# Nanobody design against the Psychromonas tellurite resistance protein

Tellurite resistance protein, the target: MQVPQLLQNYAYLFDNGPDAVLDLACGKGQNGLYLQQHKINTIFADINEIHIDNLINQHAIKKEHCWCADFESASSADASTLSKMKLQGIIVFRYLHRPLFQYLKKAIKPGGVIIYETFTEQNKAFGRPHREAFLLKKNELKNIFSDWEIIFYFEGIKQDPDRAIAQIVCRKPNCP

Starting nanobody: EVQLVESGGGLVQAGGSLRLSCVASGIIFSISAQAWYRQPPGNERDWVATIVAFYAEYADSVKGRFTVSRDNAKNTLYLQMNSLEPEDTATYYCWDERKKIWGQGTLVTVSS

Folding the sequences together gives this model.
């Protein structure tokens, strides 16, 4: 499975210090594995324990770099824990849960970076997902991070495969 | 059956140290988040520290004095408490975030 071009272009913004980058809802972990290959301290978080087990068993990822978490639970317990972590960055690909945005912004330390890419409502023309809960509205991702330094933003149609996405790379202000 | 059992509490003089343990059975700590909380006499339960993956975070009141850690082979959570103050007197509880369960608590009393 191919690592997204957005991640390849902007992973240089992460350093190899002790602070972690979180691969949020990592699935099989291809993006986080890319970061580890570049000596970036990475935590893999996913709700699917099978994906976590495969990272440990097939990719020799240490258990200390893994987190089986449900960021959508009604208790918000895992989201609250996330907000305390003081991460150097978060990467998010093909995942959308709107209540989580506030926790993502708190979780990143001042000067830290988020790399976020997922489908927009225009993607209905190309396939799944169809539900509005899983599709960004026009300008939504840019508006959510409007108080951060926007390093890169794209919203539109990409090919290979055809898809409608929004992409953002942004940095948390060092001080309010 | 999921169970968390804390131990290591006791009476200690101010400036002293204690190490608390929480042994888990029926759950694997290493891939979930755990926390220590404490309940001072007559007060609400306050957050102390959280460990998730290799990351640890602390309440401001204990930062620099307390250290949370895990031994994954023993399925055990630890809290090392140094430079103890009378204000640290409380029942300390282990919490597992994934299963949403508490231990029974262990009492720490810090004398002046």
């Amino acid at each position: 499975m191919q690592v997204p071009q957005l991640l390849q272009n902007y992973a240089y913004l992460f350093d190899n210090g002790p602070d972690a980058v979180l691969d949020l809802a990592c699935g099989k972990g291809q993006n986080g594995l890319y970061l580890q290959q570049h000596k970036i301290n990475t935590i893999f978080a996913d709700i699917n324990e099978i994906h976590i087990d495969n990272l440990i068993n097939q990719h020799a990822i240490k258990k200390e770099h893994c987190w089986c978490a449900d960021f959508e639970s009604a208790s918000s317990a895992d989201a609250s824990t996330l907000s305390k972590m003081k991460l150097q960055g978060i990467i998010v690909f093909r995942y959308l849960h709107r209540p989580l945005f506030q926790y993502l912004k708190k979780a990143i330390k001042p000067g830290g970076v988020i790399i976020y890419e997922t489908f927009t409502e225009q993607n209905k023309a190309f396939g799944r997902p169809h539900r509005e809960a899983f599709l960004l509205k026009k300008n939504e991702l840019k508006n959510i991070f409007s108080d951060w330094e926007i390093i890169f933003y794209f919203e539109g149609i990409k090919q290979d495969p055809d898809r409608a996405i929004a992409q953002i790379v942004c940095r948390k202000p060092n001080c309010p | 059956e999921v169970q968390l059992v804390e131990s290591g509490g006791g009476l200690v003089q101010a400036g002293g140290s204690l190490r608390l343990s929480c042994v888990a059975s029926g759950i694997i700590f290493s891939i979930s988040a755990q926390a220590w909380y404490r309940q001072p006499p007559g007060n609400e339960r306050d957050w102390v520290a959280t460990i998730v993956a290799f990351y640890a975070e602390y309440a401001d009141s204990v930062k620099g004095r307390f250290t949370v850690s895990r031994d994954n082979a023993k399925n055990t959570l630890y809290l090392q408490m140094n430079s103890l103050e009378p204000e640290d007197t409380a029942t300390y509880y282990c919490w597992d975030e994934r299963k949403k369960i508490w231990g029974q608590g262990t009492l720490v009393t810090v004398s002046s």

Every structure and outcome here was computed, and none was measured.

## CDR contacts from target Glu49 to Met85

Round 1 made T50N, Y55M, E97F and R98N in the starting nanobody, and the calculation strongly disfavored them. Binder Tyr55 had hydrogen-bonded to the backbone of target Met85 and Lys86, and binder Arg98 had formed a salt bridge with target Glu49. The substitutions removed that hydroxyl and that charge, but with no reliable pose for the variant, the cause stayed open. The starting sequence remained the template, the best design so far.

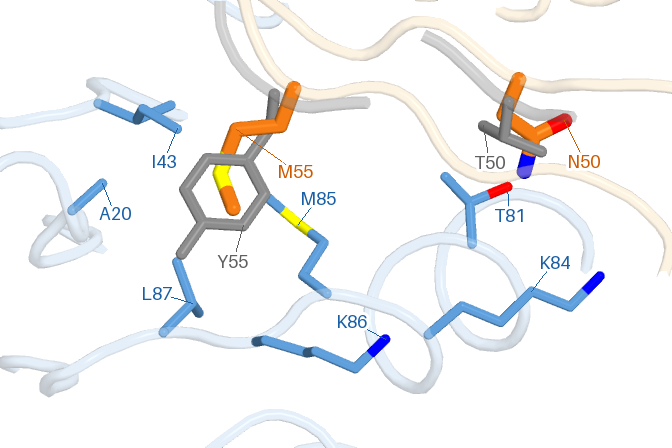
Y55M and T50N near target Thr81, Lys84 and Met85, with old side chains gray, new ones orange and target residues blue. Throughout, dashed lines are the polar contacts of just the one model drawn; the description keeps to bonds found in a majority of the models.

Round 2 combined S30E, I31K, A33Q and R98V, which were expected to hurt badly. Binder Ile31 had rested against target Glu49, Ile52 and Cys68. Lysine may have suited that partly nonpolar patch poorly, though the variant could not be placed well enough to tell.

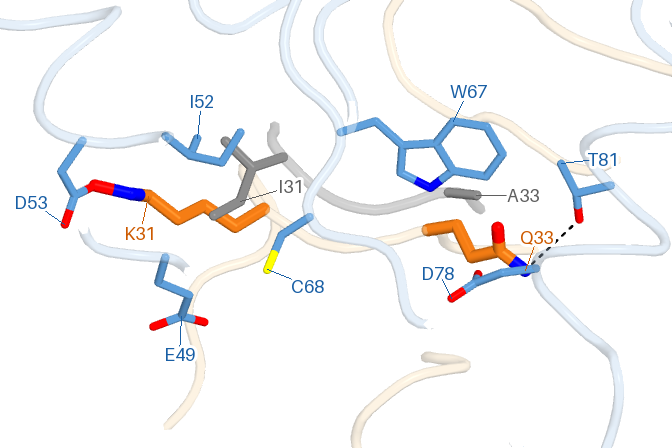
I31K and A33Q with target Ile52, Trp67, Cys68 and Thr81.

In round 3, S30R, A33V, Y55P and E57Q were heavily disfavored, and no credible complex emerged. Binder Tyr55 and Glu57 had both touched target Met85. Proline lacks tyrosine's reach and restricts the backbone, so it may have distorted CDR2.

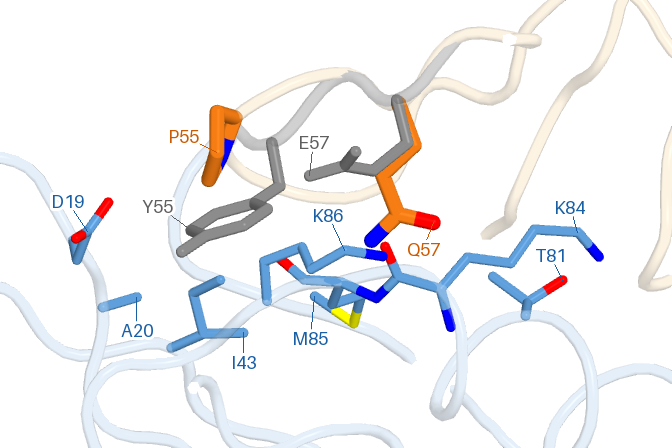
Y55P and E57Q, overlaid on the template's pose, near target Ala20, Lys84 and Met85.

The calculation also strongly disfavored round 4's V52T, A53F, F54Y and E97M, leaving the binding mode uncertain. Binder Ala53 had sat against target Ile43 and His65, where a phenyl ring might not fit. Threonine also added polarity where binder Val52 had met target Trp67, Thr81 and Met85.

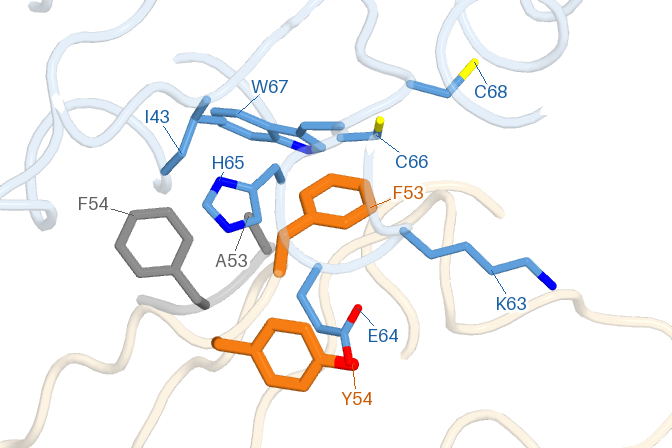
F54Y and A53F, overlaid on the template's pose, beside target Ile43, Glu64 and His65.

Round 5 tried Y55L, E97K, R98Y and K100Y, a set expected to hurt greatly. It replaced the side chains behind binder Glu97's hydrogen bond to target Thr81 and the polar contacts of binder Tyr55 and Arg98. No dependable structure showed what took their place.

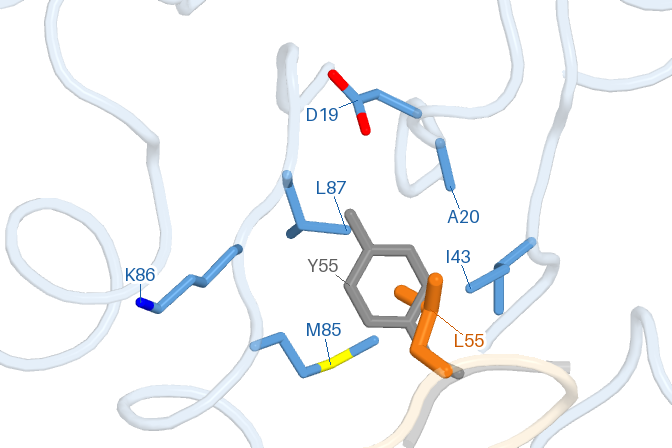
Y55L among target Ala20, Met85, Lys86 and Leu87.

Round 6 paired F54Y with Y55H and was sharply disfavored, without a settled pose. Binder Phe54 had nestled among target Ala20, Asn41, Ile43, Glu64 and His65. Both positions stayed aromatic, which suggested that a ring alone was not enough at one or both.

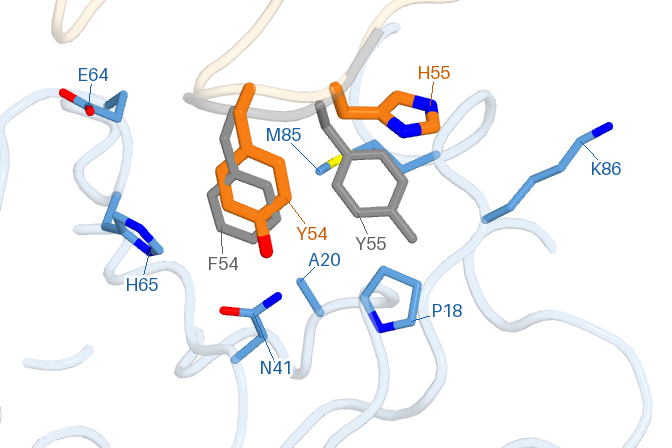
F54Y and Y55H with target Ala20, Asn41, His65 and Met85.

S30V, I31E, V52L and E97L, in round 7, were expected to do substantial harm. Glutamate at binder position 31 might have been repelled by target Glu49, but the modelled complex was too uncertain to show it. The template was still the starting sequence.

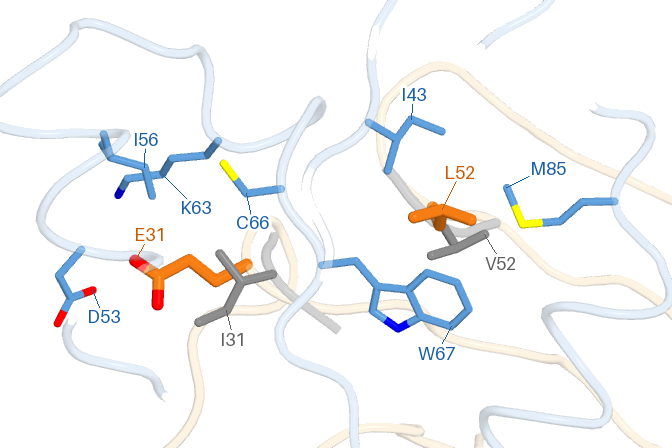
I31E and V52L near target Asp53, Lys63, Trp67 and Met85.

## The target surface from Ala77 to Lys84

Round 8 made A33L alone, and the calculation favored it. Binder Ala33 had only grazed target Trp67 and Thr81, whereas leucine packed against Ala77 and Thr81. Filling that space apparently outweighed losses elsewhere, including binder Tyr55's hydrogen bond to target Lys86. A33L entered the template.

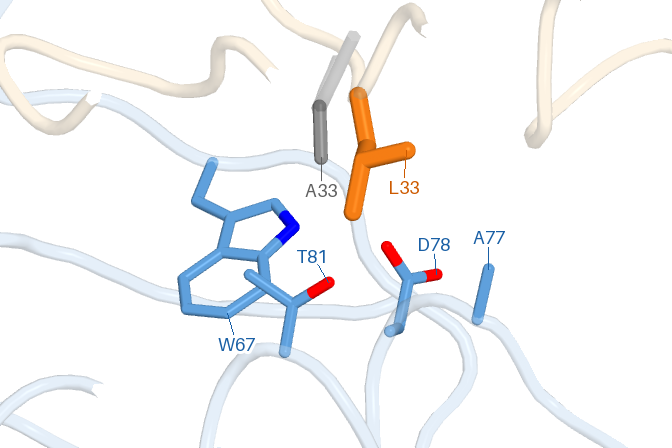
A33L with target Trp67, Ala77, Asp78 and Thr81.

In round 9, E57D and E97N together were expected to help. Binder Asp57 formed a salt bridge with target Lys84, which the longer glutamate had merely touched. Binder Glu97 had lain near the like charge of target Asp78; neutral asparagine hydrogen-bonded to Asp78 and Ser76 and kept a bond to the Ala77 backbone. Better charge matching at either site could explain the gain, and both substitutions were carried forward.

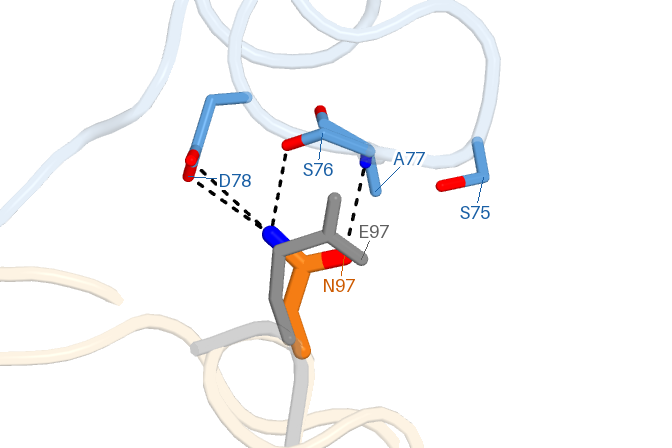
E97N beside target Ser75, Ser76, Ala77 and Asp78.

Round 10's L33I was disfavored. Isoleucine kept target Thr81 but exchanged Ala77 for Trp67 and Asp78, while binder Asn97 lost its hydrogen bond to target Ser76. Since the two side chains are isomers, branching nearer the backbone probably fitted less well. The template kept Leu33.

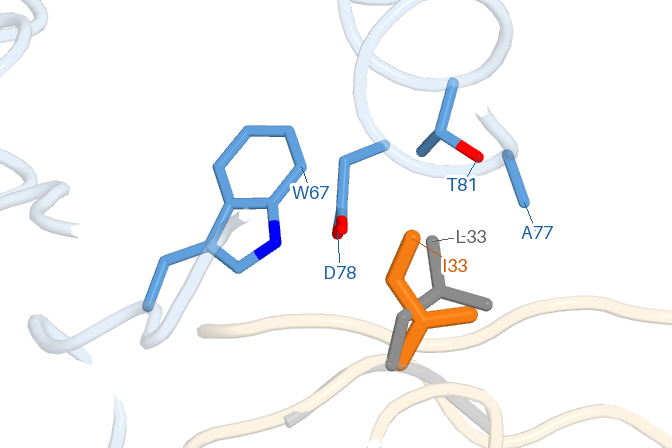
L33I against target Trp67, Ala77, Asp78 and Thr81.

## CDR2 and the surface around target Cys68

Round 11 introduced T50S, V52S, F54P and Y55H, which were expected to hurt severely. In the template, binder Val52 lay on target Trp67, and binder Tyr55 now lay on target Thr81 and Met85. Stripping nonpolar surface from CDR2 may explain why no convincing pose was found.

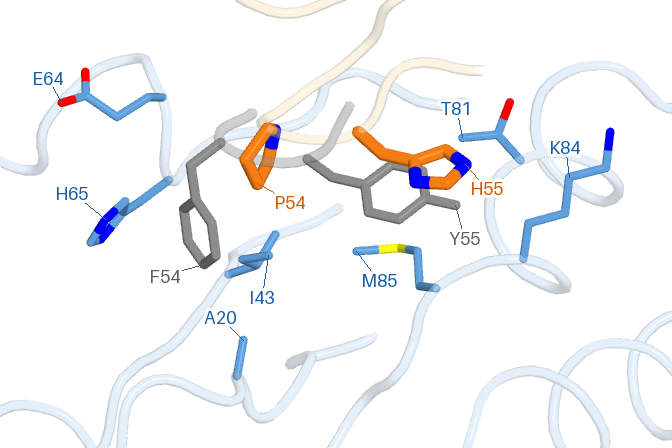
F54P and Y55H near target Ile43, His65, Thr81 and Met85.

Round 12 introduced I31T, A53V, Y55F and R98F, which the calculation favored. Binder Phe98 gave up arginine's salt bridge to target Glu49 but spread across Ile47, Glu49, Cys68 and Ala69. Binder Thr31 kept the backbone hydrogen bond with target Cys68 and touched Ile52, Lys63 and Cys66. Binder Val53 reached target Glu64 as well as Ile43, and binder Phe55 leaned on target Lys84 instead of bonding to its backbone.

Broader packing seemingly outweighed the lost polar contacts, which included binder Phe54's backbone bond to target Glu64. No substitution could be credited alone, and all four joined the template.

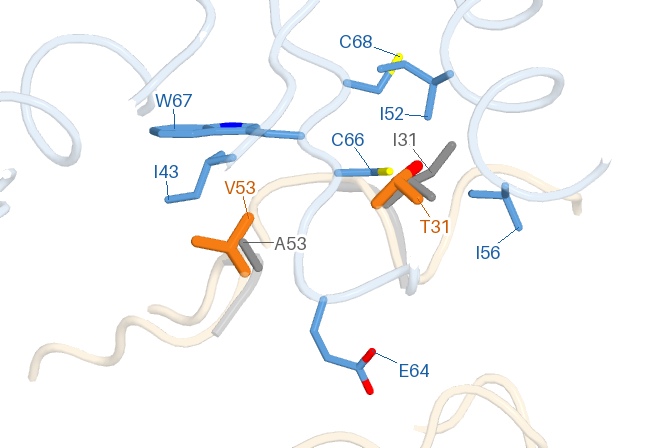
I31T and A53V with target Ile43, Ile52, Glu64 and Cys68.

I28T and S32H, in round 13, were expected to make little difference. Binder position 28 let go of target Glu49, while His32 settled against target Cys68, which serine had only brushed. These changes may have cancelled out, and neither was kept.

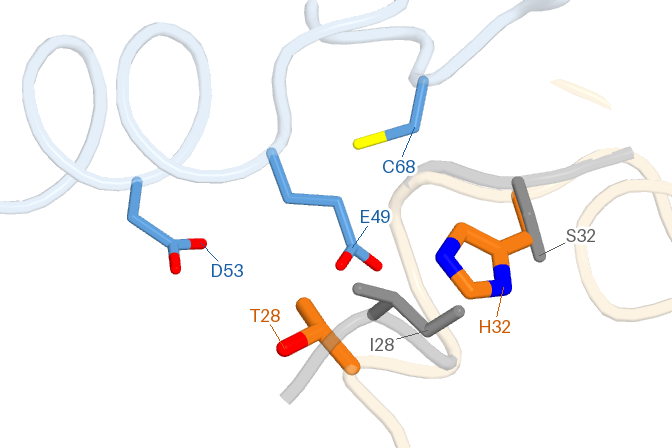
I28T and S32H near target Glu49, Asp53 and Cys68.

## CDR3 and the flanking contacts

Round 14 paired T31Q with N97F and was strongly disfavored. Phenylalanine could not reproduce binder Asn97's side-chain hydrogen bonding to target Asp78, and glutamine may have been too long beside target Ile52 and Cys66. Without a trustworthy pose, either explanation remained possible.

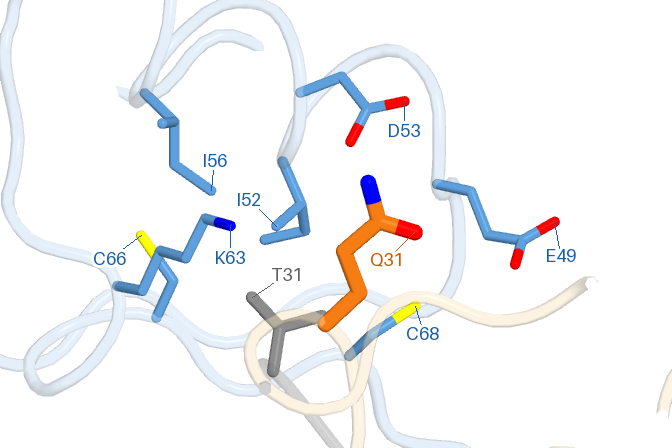
T31Q, overlaid on the template's pose, among target Ile52, Lys63, Cys66 and Cys68.

In round 15, D57S and F98V were expected to hurt. Binder Ser57 scarcely reached target Lys84, losing the salt bridge, and binder Val98 retained only target Cys68 from the patch the ring had covered. Either loss could account for the result, and the template stood.

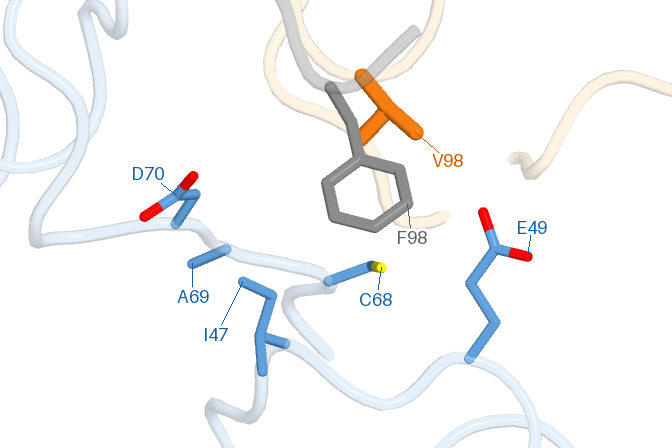
F98V with target Ile47, Glu49, Cys68 and Ala69.

Round 16's F55N and N97V were heavily disfavored and gave no reliable complex. The pair put a polar amide where binder Phe55 had covered target Thr81, Lys84 and Met85, and a nonpolar group where binder Asn97 had bonded to target Asp78. Both were plausible mismatches.

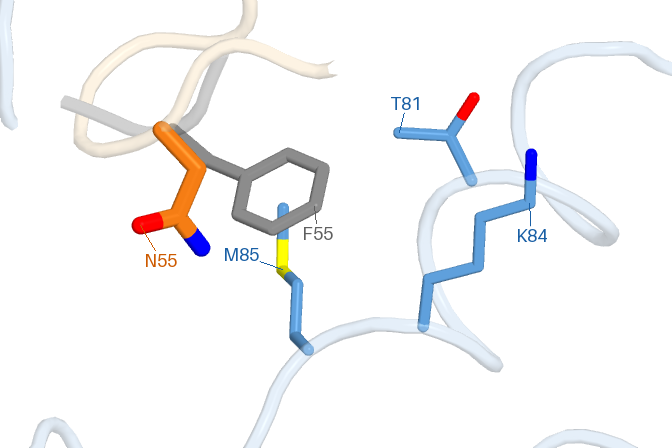
F55N, overlaid on the template's pose, beside target Thr81, Lys84 and Met85.

Round 17 combined S30T, L33D, F55Y and F98L, and the set was expected to hurt greatly. Binder Leu33 had touched target Ala77, Asp78 and Thr81, so aspartate may have traded packing for repulsion, although the pose was unresolved. Tyrosine at binder position 55 had been tolerated in earlier templates, making it a less likely cause.

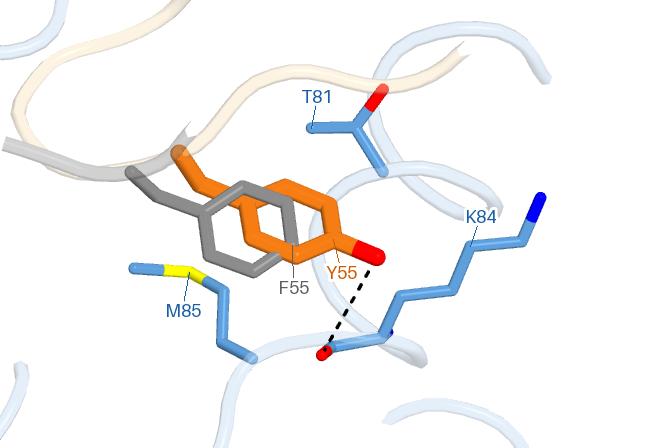
F55Y with target Thr81, Lys84 and Met85.

## The interface as a whole

The best design was the round 12 template, carrying I31T, L33 from A33L, A53V, Y55F, E57D, E97N and R98F. The calculation favored it far above the start and modelled its interface with confidence.

Final nanobody: EVQLVESGGGLVQAGGSLRLSCVASGIIFSTSLQAWYRQPPGNERDWVATIVVFFADYADSVKGRFTVSRDNAKNTLYLQMNSLEPEDTATYYCWDNFKKIWGQGTLVTVSS

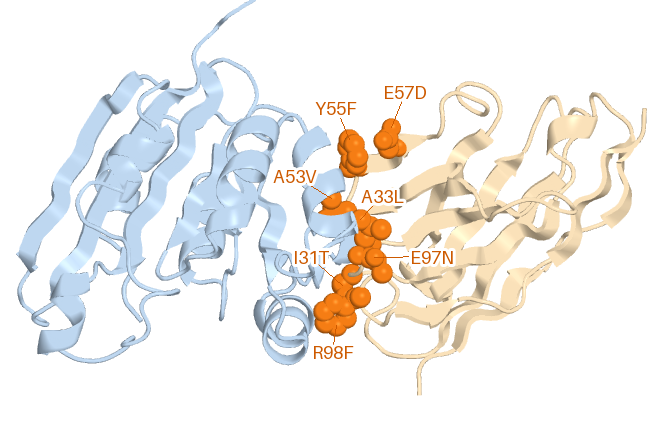
The final complex, with the target pale blue, the binder pale orange and side chains that differ from the start as orange spheres.

The predictions favored a nonpolar CDR2 tip: binder Val52 on target Trp67, Val53 and Phe54 around target Ile43, and Phe55 against target Thr81, Lys84 and Met85. At binder position 33 they preferred leucine to both alanine and isoleucine, the only preference isolated by single substitutions. The favored design also laid binder Phe98 across target Ile47 and Ala69, and retained binder position 31's backbone hydrogen bond with target Cys68.

Around that packing, the predictions favored matched polar partners: a short acid at binder position 57 for target Lys84, and a neutral hydrogen-bonding side chain at 97 for target Asp78. In the final model, binder Lys99 formed a salt bridge with target Glu49 and framework Asn72 bonded to target Glu64, though neither was varied.

Disfavored designs included those with charge at binder positions 31 or 33, proline or more polar residues at 54 and 55, nonpolar residues at 97, or aliphatic residues at 98. These appeared only in combinations, so each is a tentative thing to avoid.